# Mutating a minibinder against a YybH family protein

The target is a YybH family protein from Rhodobacterales.

Target sequence: MKLMTTLATAFLLSPLASFADGHQAELEAELLAFNDRFNAYAEAHDVDGIVSLYGEESLWIAPKTPPAPAPVLARQTFSFLVANEGSISHTVDHLTISDDGTQAVMIGDAIVLVEKAGLDFTGTYLFVLEKEGDTWEIVADMFNQHVEE

Starting binder sequence: GEEMSFEDFKALVERVSPDVEGTENFSEEELRRYHEGFLAALKEEGYEDVDDLEDPEAQAEFLRGILILGVANEESKRR

The two are predicted to dock like this:
């Protein structure tokens, strides 16, 4: 006679673990909304909006170059995109949030098309973000390009 | 002022090229597109031409972002 005992393992989340999971989910939603704002500003051709997402002391780290002031480089780059009817959009493929919820790393594809200038490529962007009061800002923007197959 | 000519644009690119590795690989067609795009970007920022960026370093810096994108695009198409 074969006795089949079904063990229902109830995982009881501690109040602290449930609280941490809820806070993590809230921070993730804030950062996804940040990405939505980036993409919305890019779609609206709102250079001031895009630049406002960068911290005053933030860094722009392009391939093969030393870090440079991101508010300056972001304005120049996005003004070029806007003036030439270009587009950029970001996906969010990886998101890591510090234990204290004050810093995050966001990584995804940057999809760039400026047909008038012959630019059509995808690369990877990496944002380091810091939470200032109730808002997130970019403190470092590093990127590269993918090689097409 | 007058709009920067393509020859003057190429001279500006040469001045910036030590700071952006890979610009030596641009074709003339690519350079002409970047020239037109650069002029448009200046107007977007409220400049009538490059001469409104009174400082040669400001002129070079304004172009740097564009050239970085151009190199990224070219390198994305290499094997």
């Amino acid at each position: 006679m074969k006795l089949m005992t079904t063990l229902a393992t109830a995982f009881l989340l501690s109040p602290l673990a449930s609280f941490a999971d809820g806070h993590q989910a809230e921070l993730e939603a804030e950062l996804l909304a940040f990405n939505d704002r980036f993409n919305a500003y890019a779609e609206a051709h709102d250079v001031d909006g895009i630049v406002s997402l960068y911290g005053e002391e933030s860094l722009w780290i392009a391939p093969k170059t030393p870090p440079a002031p991101a508010p300056v480089l972001a304005r120049q780059t996005f003004s070029f995109l806007v003036a030439n009817e270009g587009s950029i959009s970001h996906t969010v493929d990886h998101l890591t949030i510090s234990d204290d919820g004050t810093q995050a790393v966001m990584i995804g594809d940057a999809i760039v098309l400026v047909e008038k200038a012959g630019l059509d490529f995808t690369g990877t962007y990496l944002f380091v973000l810091e939470k200032e009061g109730d808002t997130w800002e970019i403190v470092a923007d590093m990127f590269n390009q993918h090689v097409e197959e | 002022g007058e709009e920067m000519s393509f020859e003057d644009f190429k001279a500006l690119v040469e001045r910036v090229s030590p700071d952006v590795e890979g610009t030596e690989n641009f074709s003339e067609e690519e350079l002409r597109r970047y020239h037109e795009g650069f002029l448009a970007a200046l107007k977007e920022e409220g400049y009538e031409d490059v001469d409104d960026l009174e400082d040669p370093e400001a002129q070079a810096e304004f172009l740097r972002g564009i050239l970085i994108l151009g190199v990224a695009n070219e390198e994305s198409k290499r094997r």

All structures and binding effects described here are computed predictions, not measurements.

## 1. A40L and E44V

With A40L and E44V in binder helix 2, the modelled interaction is essentially unchanged, and the starting design remains the incumbent. Valine keeps glutamate's contacts with target S79 and A83, suggesting that these need no charge. Leucine trades alanine's close fit against target A83 for glancing contact with A83, N84 and K116.

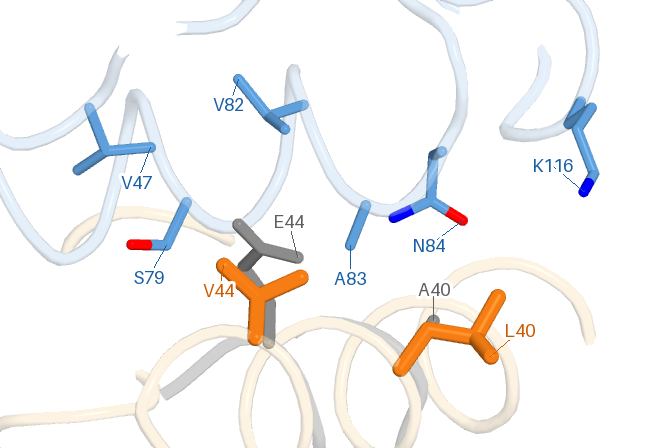
A40L and E44V, with old side chains in gray, new ones in orange, and target residues including S79, A83 and N84 in blue. Dashes in these pictures mark polar contacts in a single prediction; the discussion ignores those that don't recur across predictions.

## 2. F62L, I66F and R78K

The combination F62L, I66F and R78K is computed to be unfavorable. In helix 3, binder F62 rests against target Q76, which leucine hardly reaches. Binder position 66 still meets target F80, and position 78 still grazes target V147. Reduced packing at Q76 may contribute, but the mutations are not tested separately.

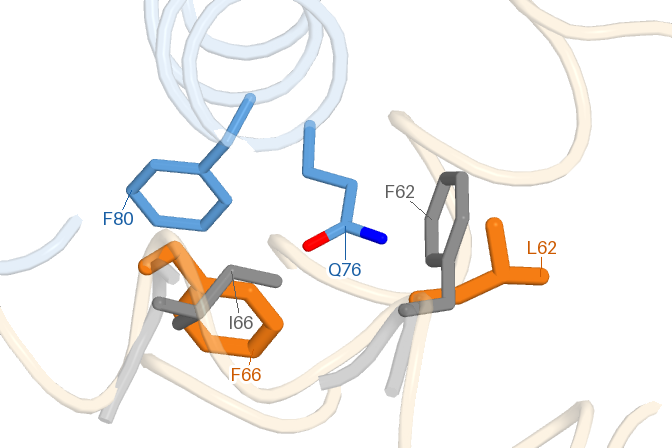
F62L and I66F beside target Q76 and F80.

## 3. Y34M and G37I

Y34M with G37I makes the modelled interaction much weaker. In the incumbent, binder Y34 lies against target A117 and L119, and the backbone of binder G37 hydrogen-bonds to target N84. The candidate cannot be placed reliably on the target, so there are no new contacts to explain the loss.

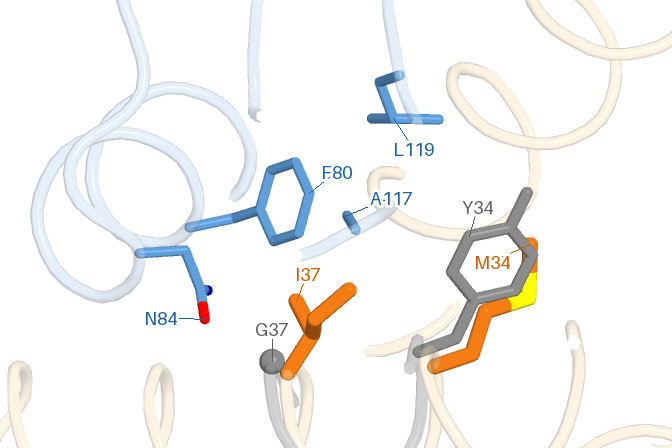
Y34M and G37I with target F80, N84, A117 and L119.

## 4. R33D and G37H

Together, R33D and G37H are computed to be strongly unfavorable. Aspartate replaces an arginine that lies along target A117 and G118, while histidine adds a ring near target N84. Again no dependable binding geometry emerges. The shared loss of binder G37 suggests a need for glycine there, without proving it.

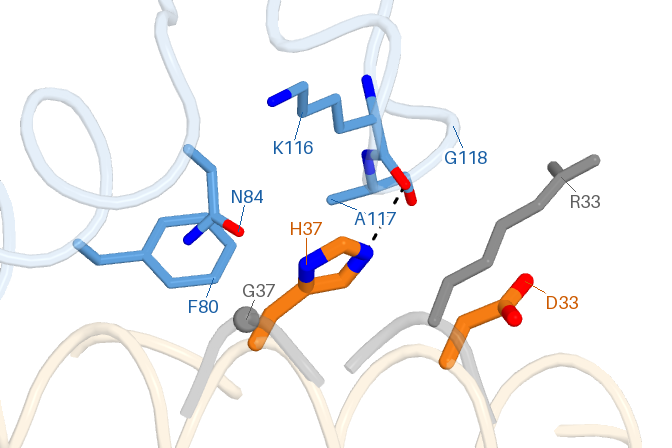
R33D and G37H with target N84, A117 and G118.

## 5. R64Y and S76R

This candidate carries R64Y and S76R, and its modelled interaction gets weaker. Binder Y64 reaches target L73, where arginine had no stable partner. Binder R76 keeps the backbone hydrogen bond to target E148, adds a salt bridge to it, contacts target F121 and bonds to the backbone of target D120. However, binder K77 loses its own bonds to D120 and E148, so the new arginine seems largely to displace its neighbor. The contacts do not fully explain the net loss.

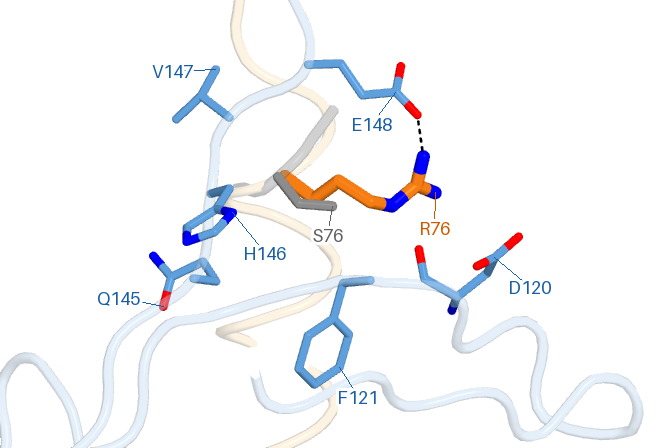
S76R near target D120, F121 and E148.

## 6. E21Q, Y34L and N73L

The modelled interaction gets far weaker with E21Q, Y34L and N73L. Binder N73 hydrogen-bonds to the target backbone at G118 and D120, which a leucine side chain cannot do. Binder L34 leaves target A117 and L119 and only brushes F80, while binder K77 again loses its polar contacts. Binder Q21 stays against target K64. New contacts with target Q76 and T65 apparently fail to offset these losses.

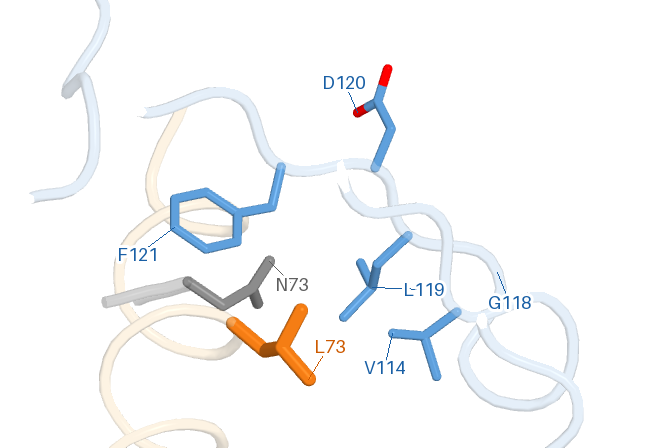
N73L among target G118, L119, D120 and F121.

## 7. R33Q and G37L

Pairing R33Q with G37L is computed to be highly unfavorable. Binder Q33 bonds to the backbone of target K116, and binder L37 keeps the bond to target N84 while adding contact with F80, K116 and A117. Yet binder Y34 loses target A117 and L119, and binder A40 loses target A83. Bulk at position 37 may wedge its neighbors on helix 2 away from the surface.

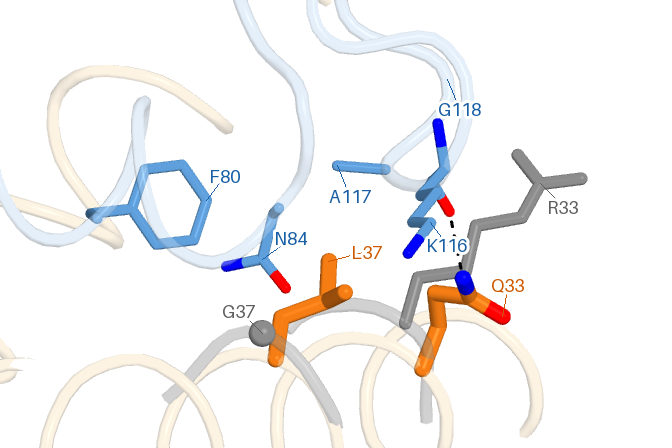
R33Q and G37L with target F80, N84, K116 and A117.

## 8. L69F and R79E

L69F and R79E are computed to be neutral together and are not kept. Binder L69 contacts target T77, F80 and L119. Phenylalanine retains T77 but otherwise turns to target L81, V112, F121 and F143, perhaps exchanging one hydrophobic fit for an equivalent one. Binder position 79 loses only a faint contact with target E149.

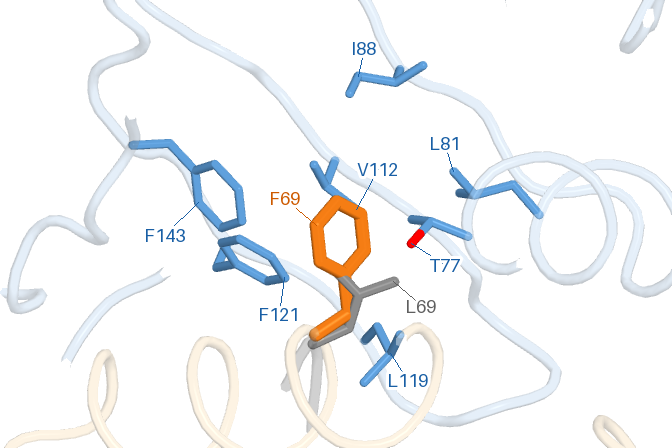
L69F among target T77, L81, V112, F121 and F143.

## 9. E21P and F62W

With E21P and F62W, the modelled interaction gets stronger, and this candidate becomes the incumbent. Binder position 21 still meets target K64, and position 62 still meets target Q76. Elsewhere, binder R78 settles against target E149. Tryptophan offers a broader aromatic face and proline may stiffen its loop, but the contacts do not show which mutation matters.

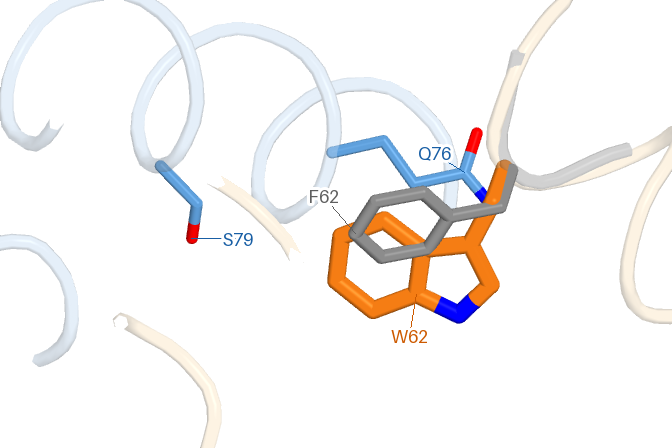
F62W beside target Q76 and S79.

## 10. R33Y and R78N

Adding R33Y and R78N leaves the modelled interaction about level, so the incumbent stands. Tyrosine contacts target A117 as arginine does. Binder N78 gives up a salt bridge with target E149 and leans on target V147 instead, suggesting that this terminal charge pair is dispensable.

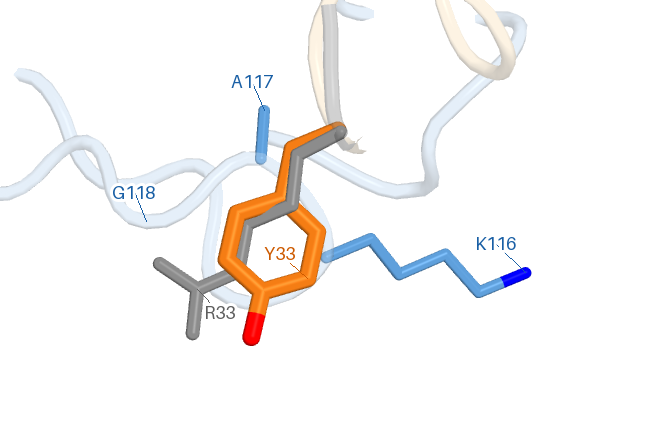
R33Y near target K116, A117 and G118.

## 11. E61Q, G70P and Q78 in place of R78

The set E61Q, G70P and R78Q is computed to be favorable and is carried forward in a new incumbent. Binder position 61 now hydrogen-bonds to target Q76 through its side chain instead of its backbone. Where glycine only skimmed target L119, binder P70 sits against both L119 and F80, taking over these contacts from binder L69. Binder position 78 loses its salt bridge to target E149.

Helix 3 also gains a backbone hydrogen bond from binder G65 to target T77, and binder I68 reaches target W60 and L73. Proline usually strains a helix, but here it may help reseat one against a hydrophobic surface. No single mutation can be given the credit.

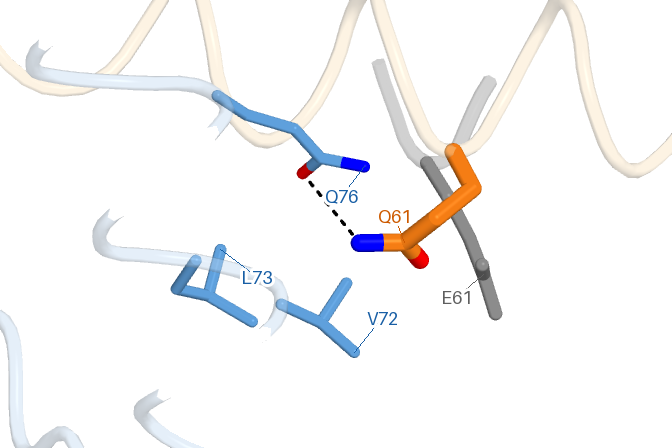
E61Q with target V72, L73 and Q76.

## 12. Y34L, G37L and I66Y

Y34L, G37L and I66Y make the modelled interaction much weaker. Binder L34 again abandons target A117 and L119, while binder L37 presses against target N84, K116 and A117 without the backbone hydrogen bond. Binder Y66 keeps target F80 and adds Q76. Farther along helix 2, binder A41 loses target F80 and binder E45 loses target R75, consistent with a displaced helix.

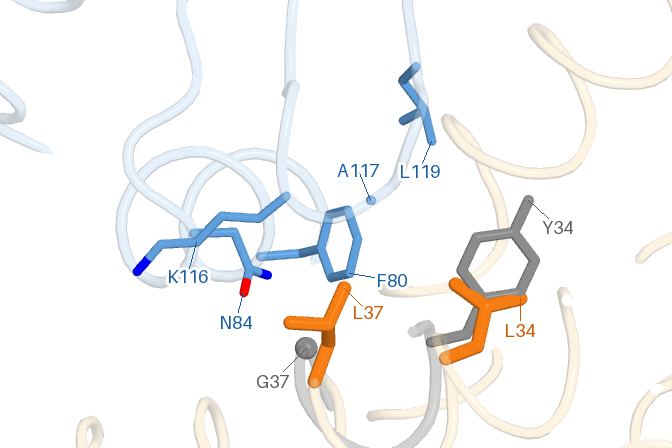
Y34L and G37L with target F80, N84, A117 and L119.

## 13. E45D, P70I and Q78D

A candidate with E45D, P70I and Q78D is computed to be strongly unfavorable. The shorter acid at binder position 45 keeps the salt bridge to target R75 but loses the hydrogen bond to target S79. Binder I70 retains target L119 but not F80, and binder D78 meets target V147. Binder Y34 also loses its packing, and binder Q61 reverts to a backbone bond with target Q76. The damage appears to span both interface helices.

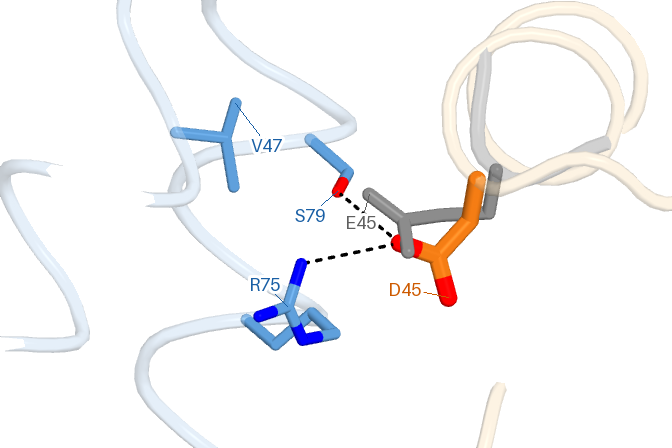
E45D beside target V47, R75 and S79.

## 14. L12M and D19S

L12M and D19S, in binder helix 1, have no appreciable effect on the modelled interaction and are dropped. Position 12 has no lasting target contact with either side chain, and position 19 only grazes target T65. Both seem too peripheral for these substitutions to matter.

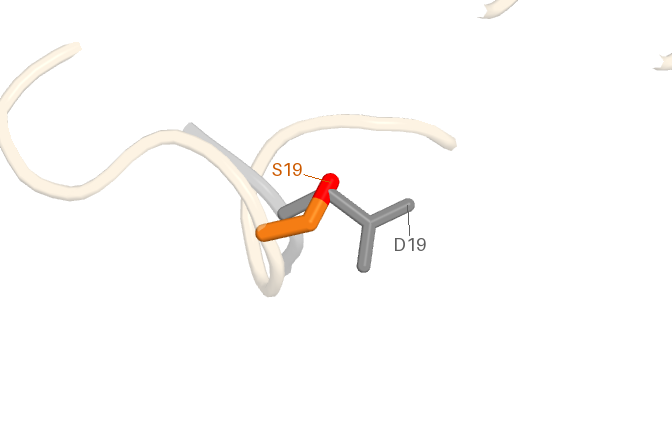
D19S, with no target residue near enough to draw.

## 15. Q61N and A72F

The modelled interaction gets weaker with Q61N and A72F. Asparagine, a methylene shorter than glutamine, loses the hydrogen bond to target Q76. Binder F72 adds target P63 and F143 to alanine's partners, F121 and Q145, but binder I68 loses target L73 and binder S76 loses its packing against target Q145. The shortened amide, crowding by the ring, or both could be responsible.

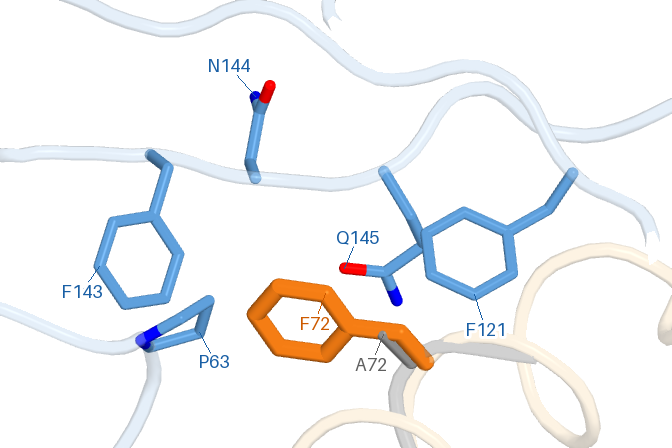
A72F among target P63, F121, F143 and Q145.

## 16. D19S and G65A

D19S combined with G65A is computed to be neutral, leaving the incumbent in place. Binder S19 stays at the fringe of target T65. Binder A65 contacts target Q76 in place of glycine's backbone bond to target T77. Binder W62 and I68 lose some packing while binder E44 gains target S79, so the interface seems to tolerate this rearrangement.

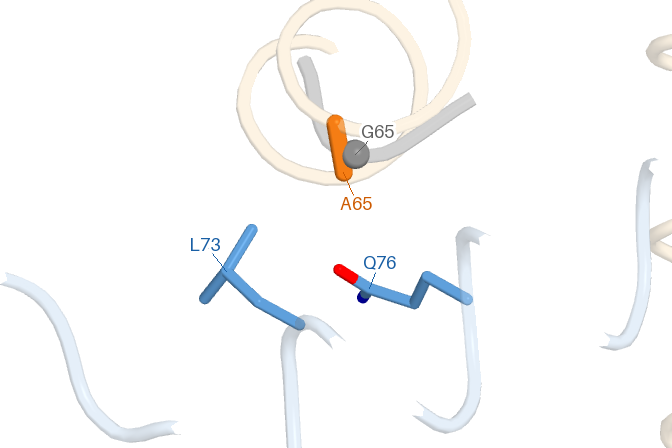
G65A near target L73 and Q76.

## 17. W62H, I66H and K77R

With W62H, I66H and K77R, the modelled interaction holds about steady, and none is retained. Binder H62 largely withdraws from target Q76 and S79, while binder H66 keeps target F80 and picks up Q76, possibly compensating. Binder position 77 is only loosely engaged before and after. Binder E45 loses its bonds to target R75 and S79, which suggests that the lost S79 bond alone does not explain candidate 13.

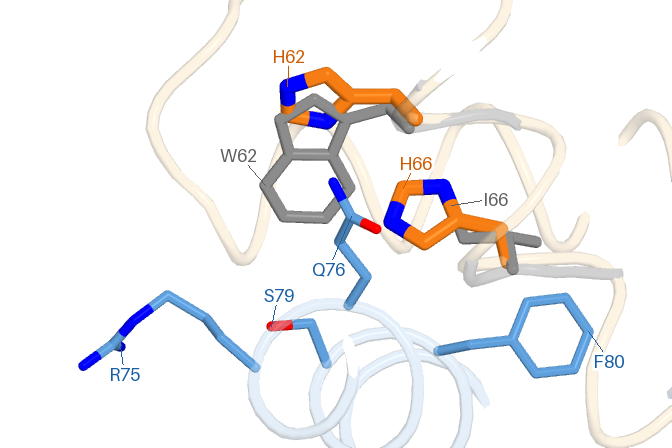
W62H and I66H with target R75, Q76, S79 and F80.

## 18. R32E and E36K

The charge reversals R32E and E36K are computed to be neutral and are not adopted. Both lie in binder helix 2, but neither position makes stable contact with the target before or after, which probably accounts for the result.

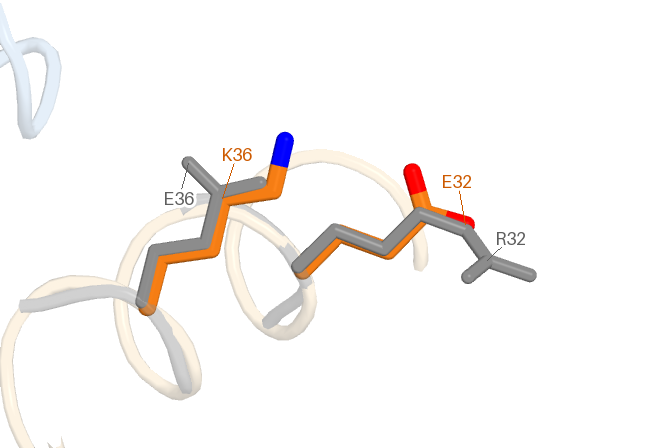
R32E and E36K, with no target residue close enough to show.

## The final design

The best design is candidate 11, which carries E21P, E61Q, F62W, G70P and R78Q. Its modelled interaction is far stronger than that of the starting binder, and its interface is predicted with confidence.

Final binder sequence: GEEMSFEDFKALVERVSPDVPGTENFSEEELRRYHEGFLAALKEEGYEDVDDLEDPEAQAQWLRGILILPVANEESKQR

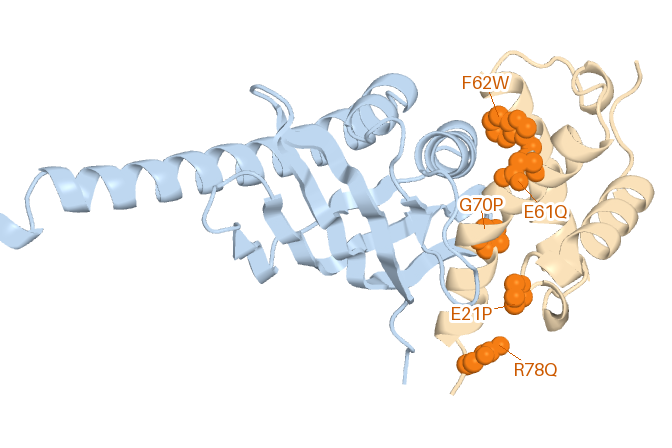
The whole final complex, with the target in pale blue, the binder in pale orange, and side chains that differ from the start as orange spheres.

## What the predictions favor

The predictions favor a binder whose helices 2 and 3 together cover the hydrophobic surface around target F80 and L119. On helix 2, this means tyrosine at binder position 34 against target A117 and L119, glycine at 37 beside target N84, and a small side chain such as A41 against target F80. Every candidate that replaces Y34 or G37 is computed to be much weaker, although neither is changed alone. Binder E45 is long enough to reach both target R75 and S79.

On helix 3, the favored design has glutamine at binder position 61 and tryptophan at 62 against target Q76, followed by nonpolar I66, I68, L69 and P70 and a small A72. Polar groups secure the far end: binder N73 bonds to the backbone of target G118 and D120, binder E75 pairs with target K64 and Q145, and the backbone of binder S76 bonds to that of target E148. Outside the helices, binder P21 rests against target K64.

The predictions argue against bulk at binder positions 37, 72 and 76, shorter side chains at 45 and 61, and replacing Y34, P70 or N73 with the aliphatic residues tried, though all of this is inferred from combined mutations. Binder positions 12, 19, 32, 36, 40 and 44 tolerate the substitutions made. Larger side chains often gain contacts while their neighbors lose them, so each mutation is best judged across the whole modelled interface.